User: Which surface of the bacterial lineage-specific thermal regulator protein does this antibody Fv cover?

Target: MAKSPAPALLQGTLDLLILHALQRGSLHGYAIAQTIHLLSDEVLRVEEGSLYPALYRLELDGAIAATWGLSENNRKAKYYELTRHGRRVLAAQHDTWTRLSMAVGRVLANQP

Starting Fv: VH: QVQLQESGPGLVKPSQTLSLTCSFSGFSLNSPAIEIGWIRQPSGKGLEWLAYIDGHDEKQYNPSLKSRLTISKDTSKNQVSLKITSVTAADTAVYFCARFYDDGYDYWGQGTLVTVSS VL: DIQMTQSTSSLSASVGDRVTITCRASQRIFKYLAWYQQKPGKAVKLLIYYADRLQSGVPSRFSGSGSGTDYTLTISSLQQEDFATYFCQQNYLLSDTFGQGTKLEIK

The two are predicted to dock like this:
Amino acid sequence: MAKSPAPALLQGTLDLLILHALQRGSLHGYAIAQTIHLLSDEVLRVEEGSLYPALYRLELDGAIAATWGLSENNRKAKYYELTRHGRRVLAAQHDTWTRLSMAVGRVLANQP
Amino acid sequence: QVQLQESGPGLVKPSQTLSLTCSFSGFSLNSPAIEIGWIRQPSGKGLEWLAYIDGHDEKQYNPSLKSRLTISKDTSKNQVSLKITSVTAADTAVYFCARFYDDGYDYWGQGTLVTVSS
Amino acid sequence: DIQMTQSTSSLSASVGDRVTITCRASQRIFKYLAWYQQKPGKAVKLLIYYADRLQSGVPSRFSGSGSGTDYTLTISSLQQEDFATYFCQQNYLLSDTFGQGTKLEIK
């Protein structure tokens, strides 16, 4: 069984990806994971064991809000949306990732 | 010191577009941590939030008014502008701009009265 | 959207009284609530943010408390200069909403 090559890096970026996925509106948890998967050209697969703990932590931090609603299949689902605090967290984490990604890229492109 | 000052037309005729400018000093609008919001107050009534914009040009509008509102900034002039289209007498109010920082509107302008009258 | 209700539109009190003003949210807002003071002819002033944190320069007689949907502003010993209208505001979701205000009259 193939092991995911980026569980530690994904943990460090999972909050960013969740917050990004919620920019377009309210989503339930499966839809968040599906959005990340599709936007990454099917490279990133977020498992329930990683996803729901991250959602819980983000909710406790006040970065996302949760409400109960009905899915398109008329079943109860917990829906998440960005809060005002969450919008600022997303922007800050995005800036940090951009700087880190560019810095790492420079190190890898230059000879020691 | 942080200061904000509103300017507007004073009197606007029904169906026209109301344009407001918030000029600010003592800080820069260049971070997502700082926002400028517009709040209005009809005579003898409460405060109604209209819109805000942050230093990264992210914007939010009051959903009940969204189709009529446009907020924008000019960072080089330290100004934020609000336009309200198709005004009616219900848009007569004092209009405030305020800075949102650290979970509150911590500095407000003095407000500018706009009257919509034929 | 979250509705913010200040059930008391006005109240009267004497100098030295302890005054409590209440604010209720239509859903949980996790302490993302601010209190403002408005006096005629003066700029609106932030008093309390994050439900219970005192803004710099605000007298210590002002305090905030609450959680979930129920929040209060307390003035421990009312002064003449505290005659004003007080508004609560939620900033939990992306849309701001204000309570309708409570006018405090001193007599």

Advisor: It covers a mostly helical patch where target R84, R87 and R88 present positive charges, bordered by A65, T83, H85 and A91. The structures are predicted, and every binding outcome is computed from them rather than measured. Numbering is sequential along each chain, not an antibody scheme.

User: What does heavy-chain E58->Y do?

Advisor: Predicted affinity increases. The glutamate in CDR-H2 has no stable target contact, whereas tyrosine lies against target R87, plausibly giving the arginine a broad surface to rest on. This becomes the current lead.

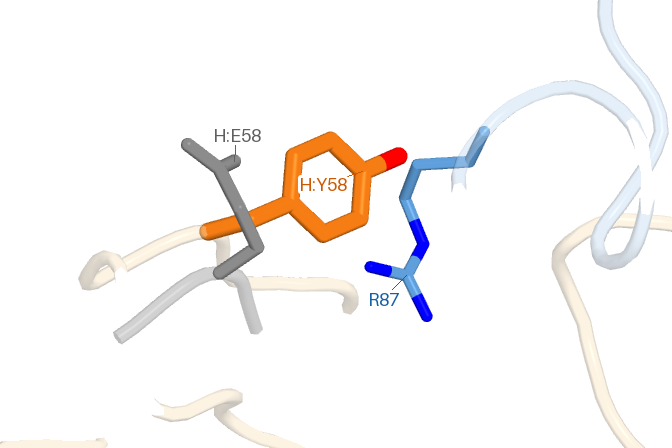
Heavy-chain E58->Y beside target R87, with the old side chain gray, the new one orange and target residues blue. Dashes in these pictures mark polar contacts in a single prediction; the description keeps to bonds found in a majority of the models.

User: What about light-chain Y92->S?

Advisor: This edit is expected to reduce affinity. Serine keeps the CDR-L3 backbone hydrogen bond to target R84 but loses the ring's packing against target A65 and T83, suggesting that the side chain matters too.

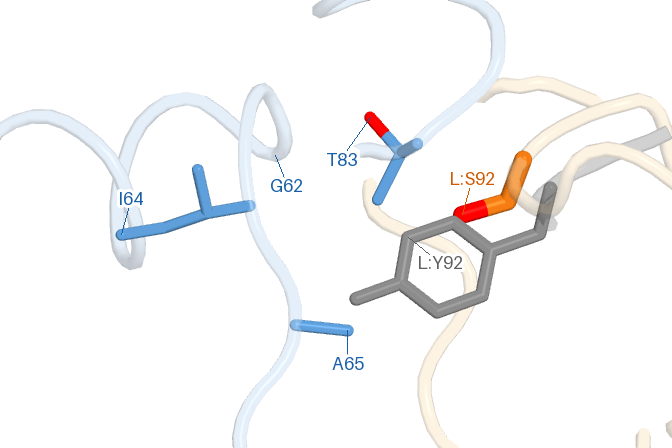
Light-chain Y92->S near target A65 and T83.

User: And heavy-chain Y58->L?

Advisor: Predicted affinity is about the same. Leucine also rests against target R87, which gains a hydrogen bond from heavy-chain Y52, so a ring seems optional here. The current lead keeps tyrosine.

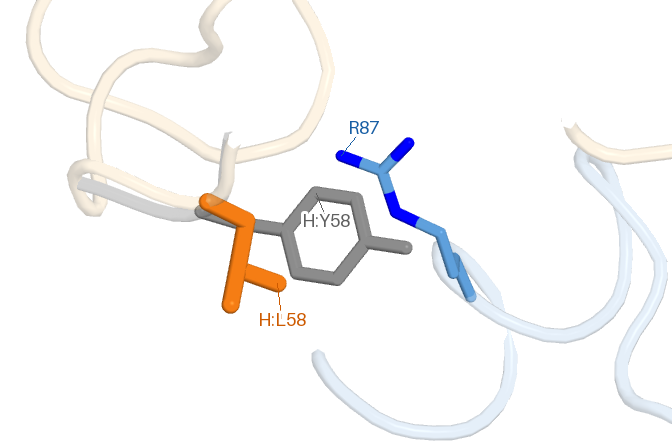
Heavy-chain Y58->L beside target R87.

User: How does light-chain Y92->F fare?

Advisor: Predicted affinity decreases sharply. The Fv adopts a different pose, with phenylalanine against target R88 instead of A65, T83 and the R84 backbone. Only a hydroxyl is removed, and the contacts do not explain why that changes so much.

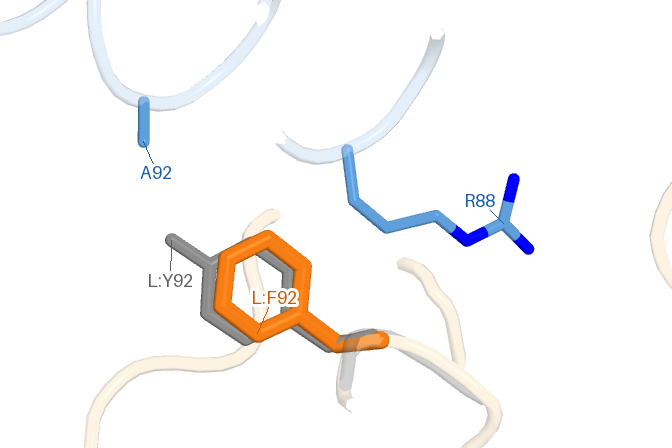
Light-chain Y92->F near target R88 and A92, with the old binder overlaid on the new pose.

User: What happens with light-chain L94->V?

Advisor: Expected affinity holds steady. Leucine in CDR-L3 sits against target T83, R84 and R87, which the shorter valine only grazes. New contacts may compensate: light-chain Y32 hydrogen-bonds to target H85, and light-chain Y92 meets target G62. Leucine stays.

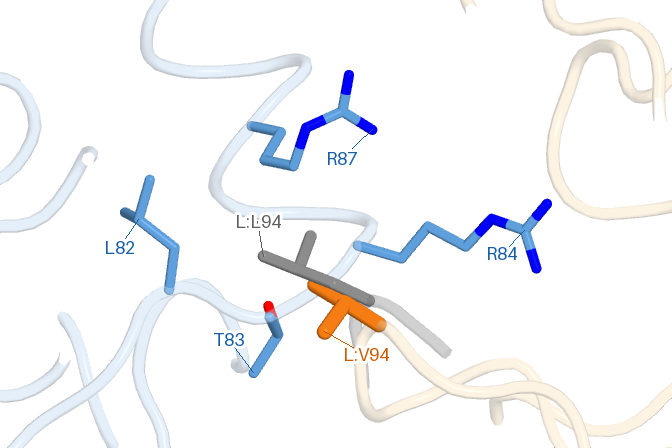
Light-chain L94->V among target L82, T83, R84 and R87.

User: And heavy-chain D103->K?

Advisor: It is expected to reduce affinity. The CDR-H3 salt bridge to target R88 disappears, and lysine only brushes target R87 in a different pose. A positive charge probably suits this arginine cluster poorly.

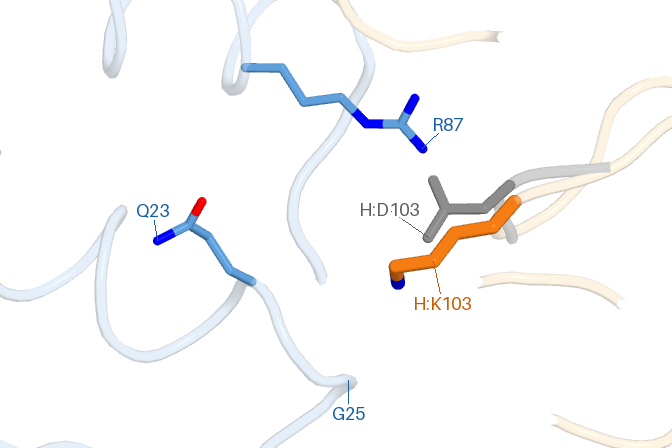
Heavy-chain D103->K near target Q23, G25 and R87, with the old binder overlaid on the new pose.

User: What does the heavy-chain F100->W trial show?

Advisor: Predicted affinity is essentially unchanged. Either ring in CDR-H3 lies against target R84. Heavy-chain D102 gains a backbone hydrogen bond with target R88, while light-chain L94 loses its packing against target R84. Phenylalanine is retained.

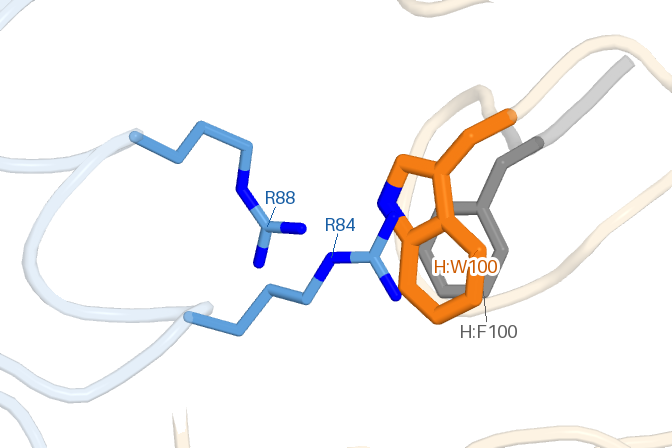
Heavy-chain F100->W beside target R84 and R88.

User: How about heavy-chain A33->Y?

Advisor: This edit is expected to enhance affinity. Alanine in CDR-H1 scarcely reaches target R88, while tyrosine covers R88 and A91 and hydrogen-bonds to the target A92 backbone. It appears to fill unused space, and joins heavy-chain Y58 in the current lead.

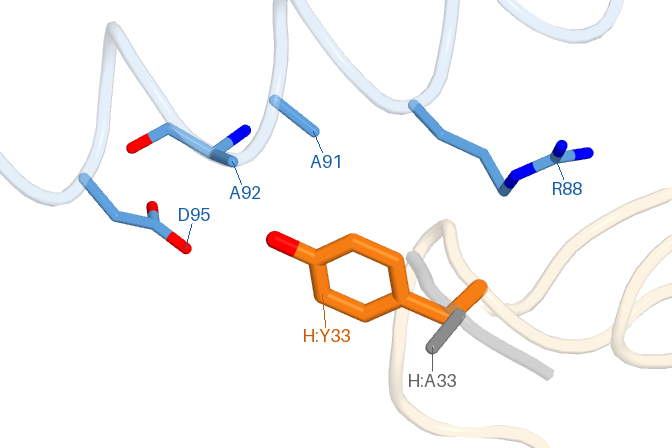
Heavy-chain A33->Y near target R88, A91 and A92.

User: And light-chain F30->R?

Advisor: Predicted affinity increases. Phenylalanine in CDR-L1 only skims target E59 and L60, whereas arginine, a long hydrogen-bond donor, bonds to their backbone, which likely helps. Elsewhere, heavy-chain H56 gains a hydrogen bond to target D95, and light-chain L93 meets target E81. Heavy-chain Y33 loses its bond to target A92, and target R87 loses its contacts with heavy-chain E35 and light-chain L94. The edit is carried forward.

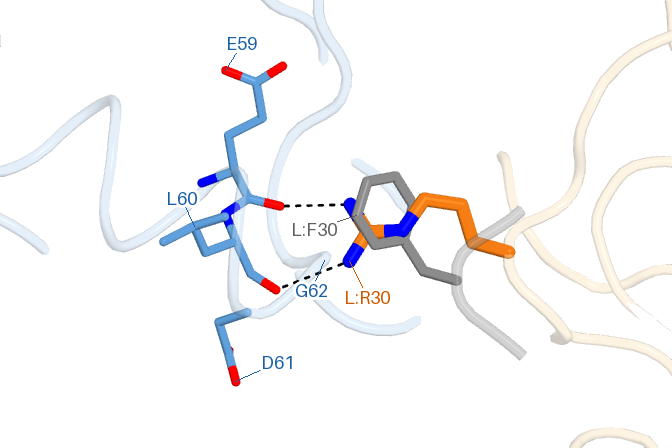
Light-chain F30->R beside target E59 and L60.

User: What follows from heavy-chain Y52->E?

Advisor: A large decrease in affinity is predicted. This CDR-H2 position trades packing against target R84 for a salt bridge with it, and the pose shifts. Heavy-chain Y33 and D54 lose their contacts with target R88 and R87 respectively, and light-chain Y92 leaves target A65. The new charge pair apparently cannot repay those losses.

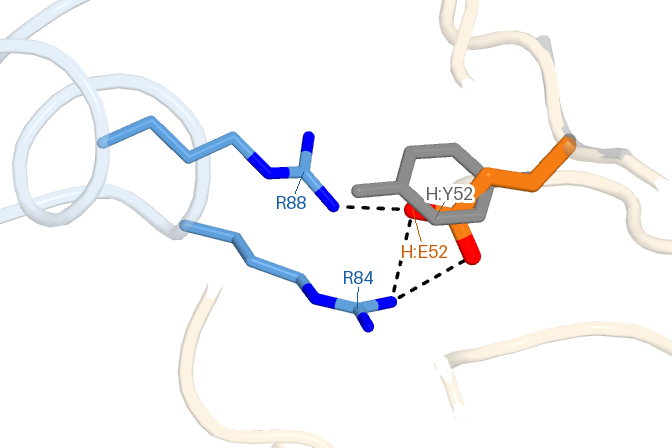
Heavy-chain Y52->E near target R84 and R88, with the old binder overlaid on the new pose.

User: And heavy-chain F100->E?

Advisor: Predicted affinity decreases steeply. Again, a salt bridge replaces a ring against target R84. That arginine already pairs with heavy-chain E35 and light-chain D96, so another acid may crowd negative charge while sacrificing packing.

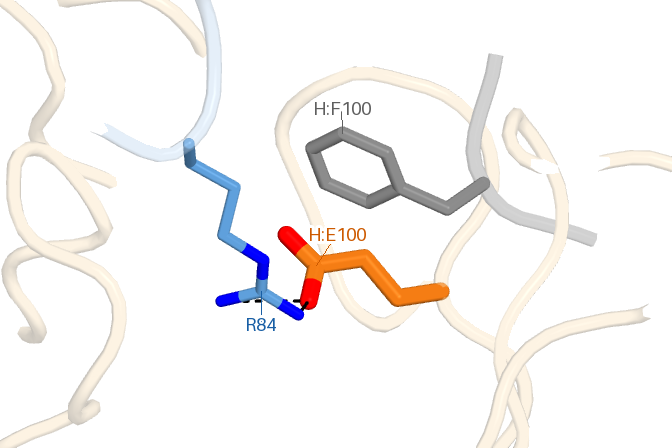
Heavy-chain F100->E beside target R84.

User: What about heavy-chain Y52->I?

Advisor: It is expected to reduce affinity. Isoleucine hardly reaches target R84, suggesting that a branched chain cannot replace the flat ring. Light-chain R30 and N91 gain packing against target G62 and R84 respectively, but contacts with target D95, E59 and H85 are lost.

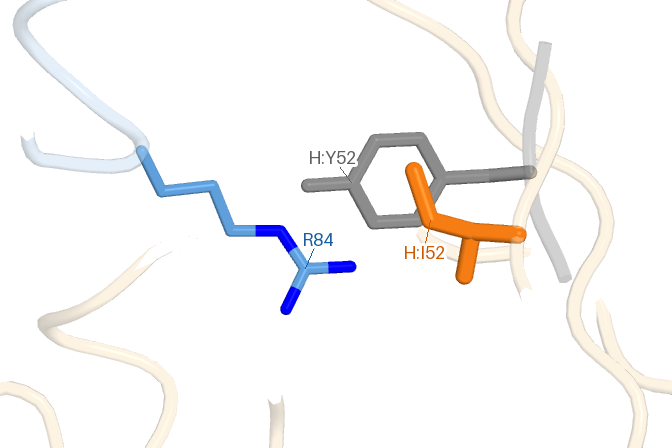
Heavy-chain Y52->I beside target R84.

User: How does light-chain Y92->D fare?

Advisor: Predicted affinity decreases greatly. Aspartate holds none of tyrosine's contacts with target A65, T83 and R84, and light-chain R30 loses its bonds to the target backbone. Heavy-chain E35 regains target R87 and light-chain L93 meets target T83, apparently too little to compensate.

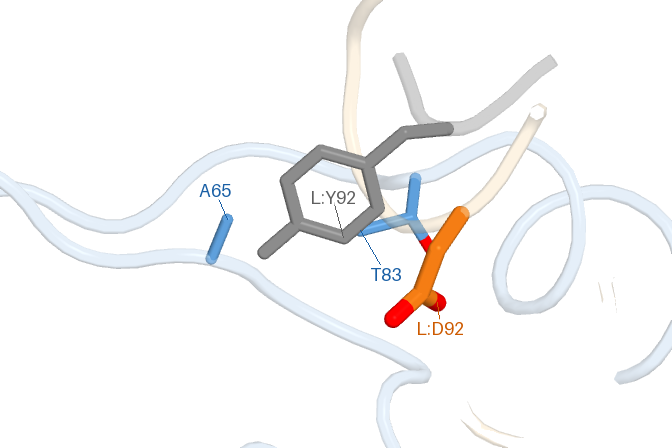
Light-chain Y92->D near target A65 and T83.

User: And heavy-chain D54->Q?

Advisor: Lower affinity is expected. Neutral glutamine gives up the CDR-H2 salt bridge to target R87, the likely cause, and only brushes target R88 and A91. Heavy-chain P32 gains contact with target A92, while heavy-chain Y33 comes off target R88.

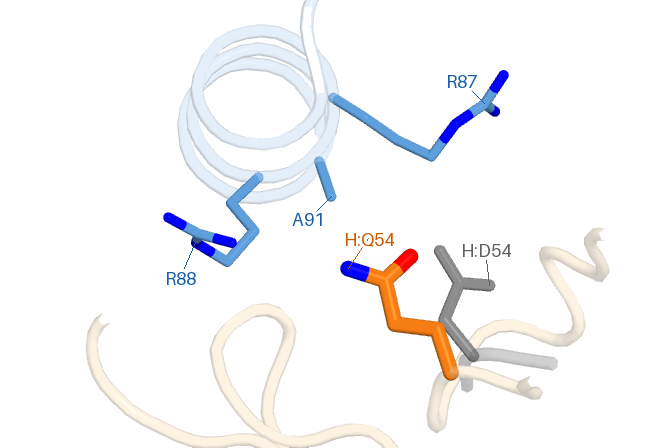
Heavy-chain D54->Q near target R87, R88 and A91.

User: What does light-chain R30->Y do?

Advisor: Predicted affinity decreases. Tyrosine grazes target E59 and L60 without arginine's hydrogen bonds, much as phenylalanine does. Light-chain Y92 and L94 gain some packing, but the contacts with target D95 and E81 disappear.

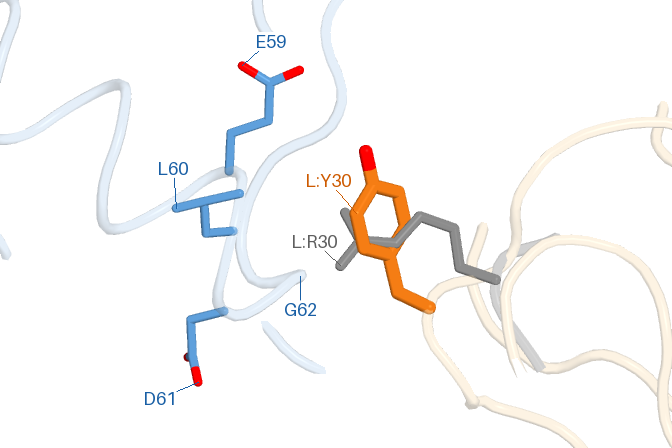
Light-chain R30->Y beside target E59 and L60.

User: And light-chain R30->W?

Advisor: This edit is expected to reduce affinity substantially. Tryptophan makes no lasting contact, so the bonds to target E59 and L60 vanish, as does heavy-chain H56's bond to target D95. Bulk seems no substitute for arginine's flexible reach and donor groups.

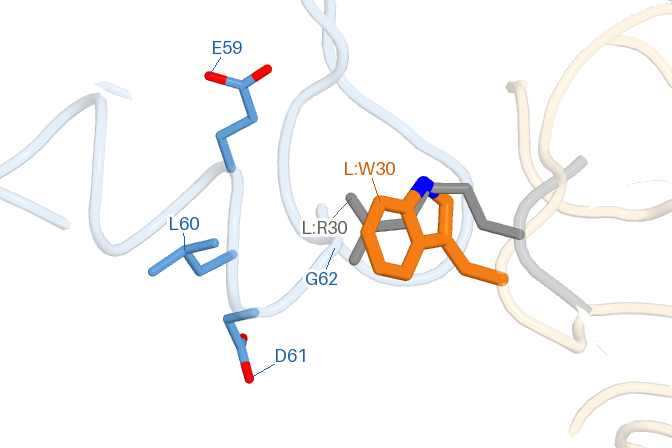
Light-chain R30->W near target E59 and L60.

User: What about heavy-chain F100->I?

Advisor: Predicted affinity decreases sharply. Isoleucine only skims target R84 and R88, although heavy-chain E35 gains a salt bridge to target R88 and heavy-chain Y52 a hydrogen bond to target R84. With tryptophan tolerated and glutamate disfavored, this position seems to need an aromatic face against the arginine.

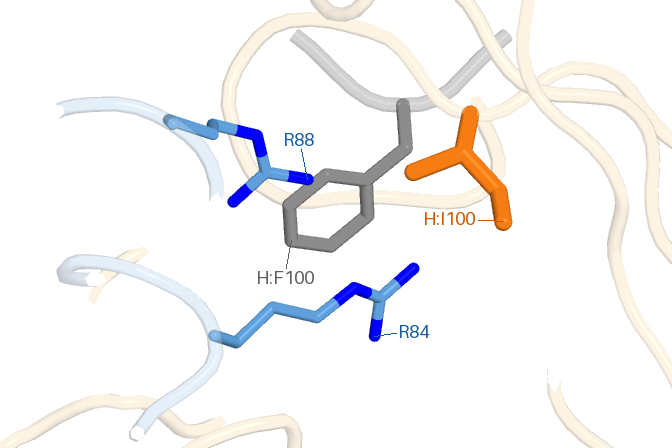
Heavy-chain F100->I beside target R84 and R88.

User: Which design is best overall?

Advisor: The current lead, carrying heavy-chain A33->Y/E58->Y and light-chain F30->R. Its predicted affinity is far higher than the starting design's, and its modelled interface is moderately confident.

Final Fv: VH: QVQLQESGPGLVKPSQTLSLTCSFSGFSLNSPYIEIGWIRQPSGKGLEWLAYIDGHDYKQYNPSLKSRLTISKDTSKNQVSLKITSVTAADTAVYFCARFYDDGYDYWGQGTLVTVSS VL: DIQMTQSTSSLSASVGDRVTITCRASQRIRKYLAWYQQKPGKAVKLLIYYADRLQSGVPSRFSGSGSGTDYTLTISSLQQEDFATYFCQQNYLLSDTFGQGTKLEIK

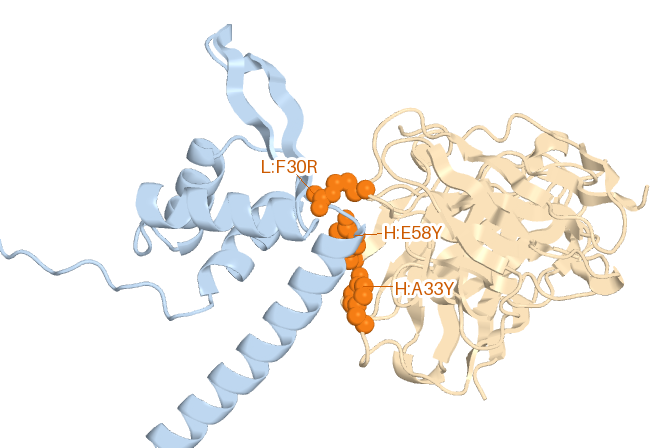
The final complex, with the target pale blue, the binder pale orange and side chains that differ from the start as orange spheres.

User: So what does this target want from a binder?

Advisor: The predictions favor surrounding its arginines with both rings and acids. Target R84 takes aromatic side chains at heavy-chain 52 and 100, alongside heavy-chain E35 and light-chain D96. Target R87 takes heavy-chain D54 plus tyrosine or leucine at heavy-chain 58. Target R88 takes heavy-chain D102, D103 and Y33, with that tyrosine also hydrogen-bonding to target R87 in the final model.

On the light chain, the predictions favor arginine at 30 for the target E59 and L60 backbone, and specifically tyrosine at 92 against target A65 and T83, while 94 tolerates leucine or valine. They disfavor swapping the rings around target R84 for glutamate or isoleucine, removing the negative charge at heavy-chain 54 or 103, and placing an aromatic at light-chain 30.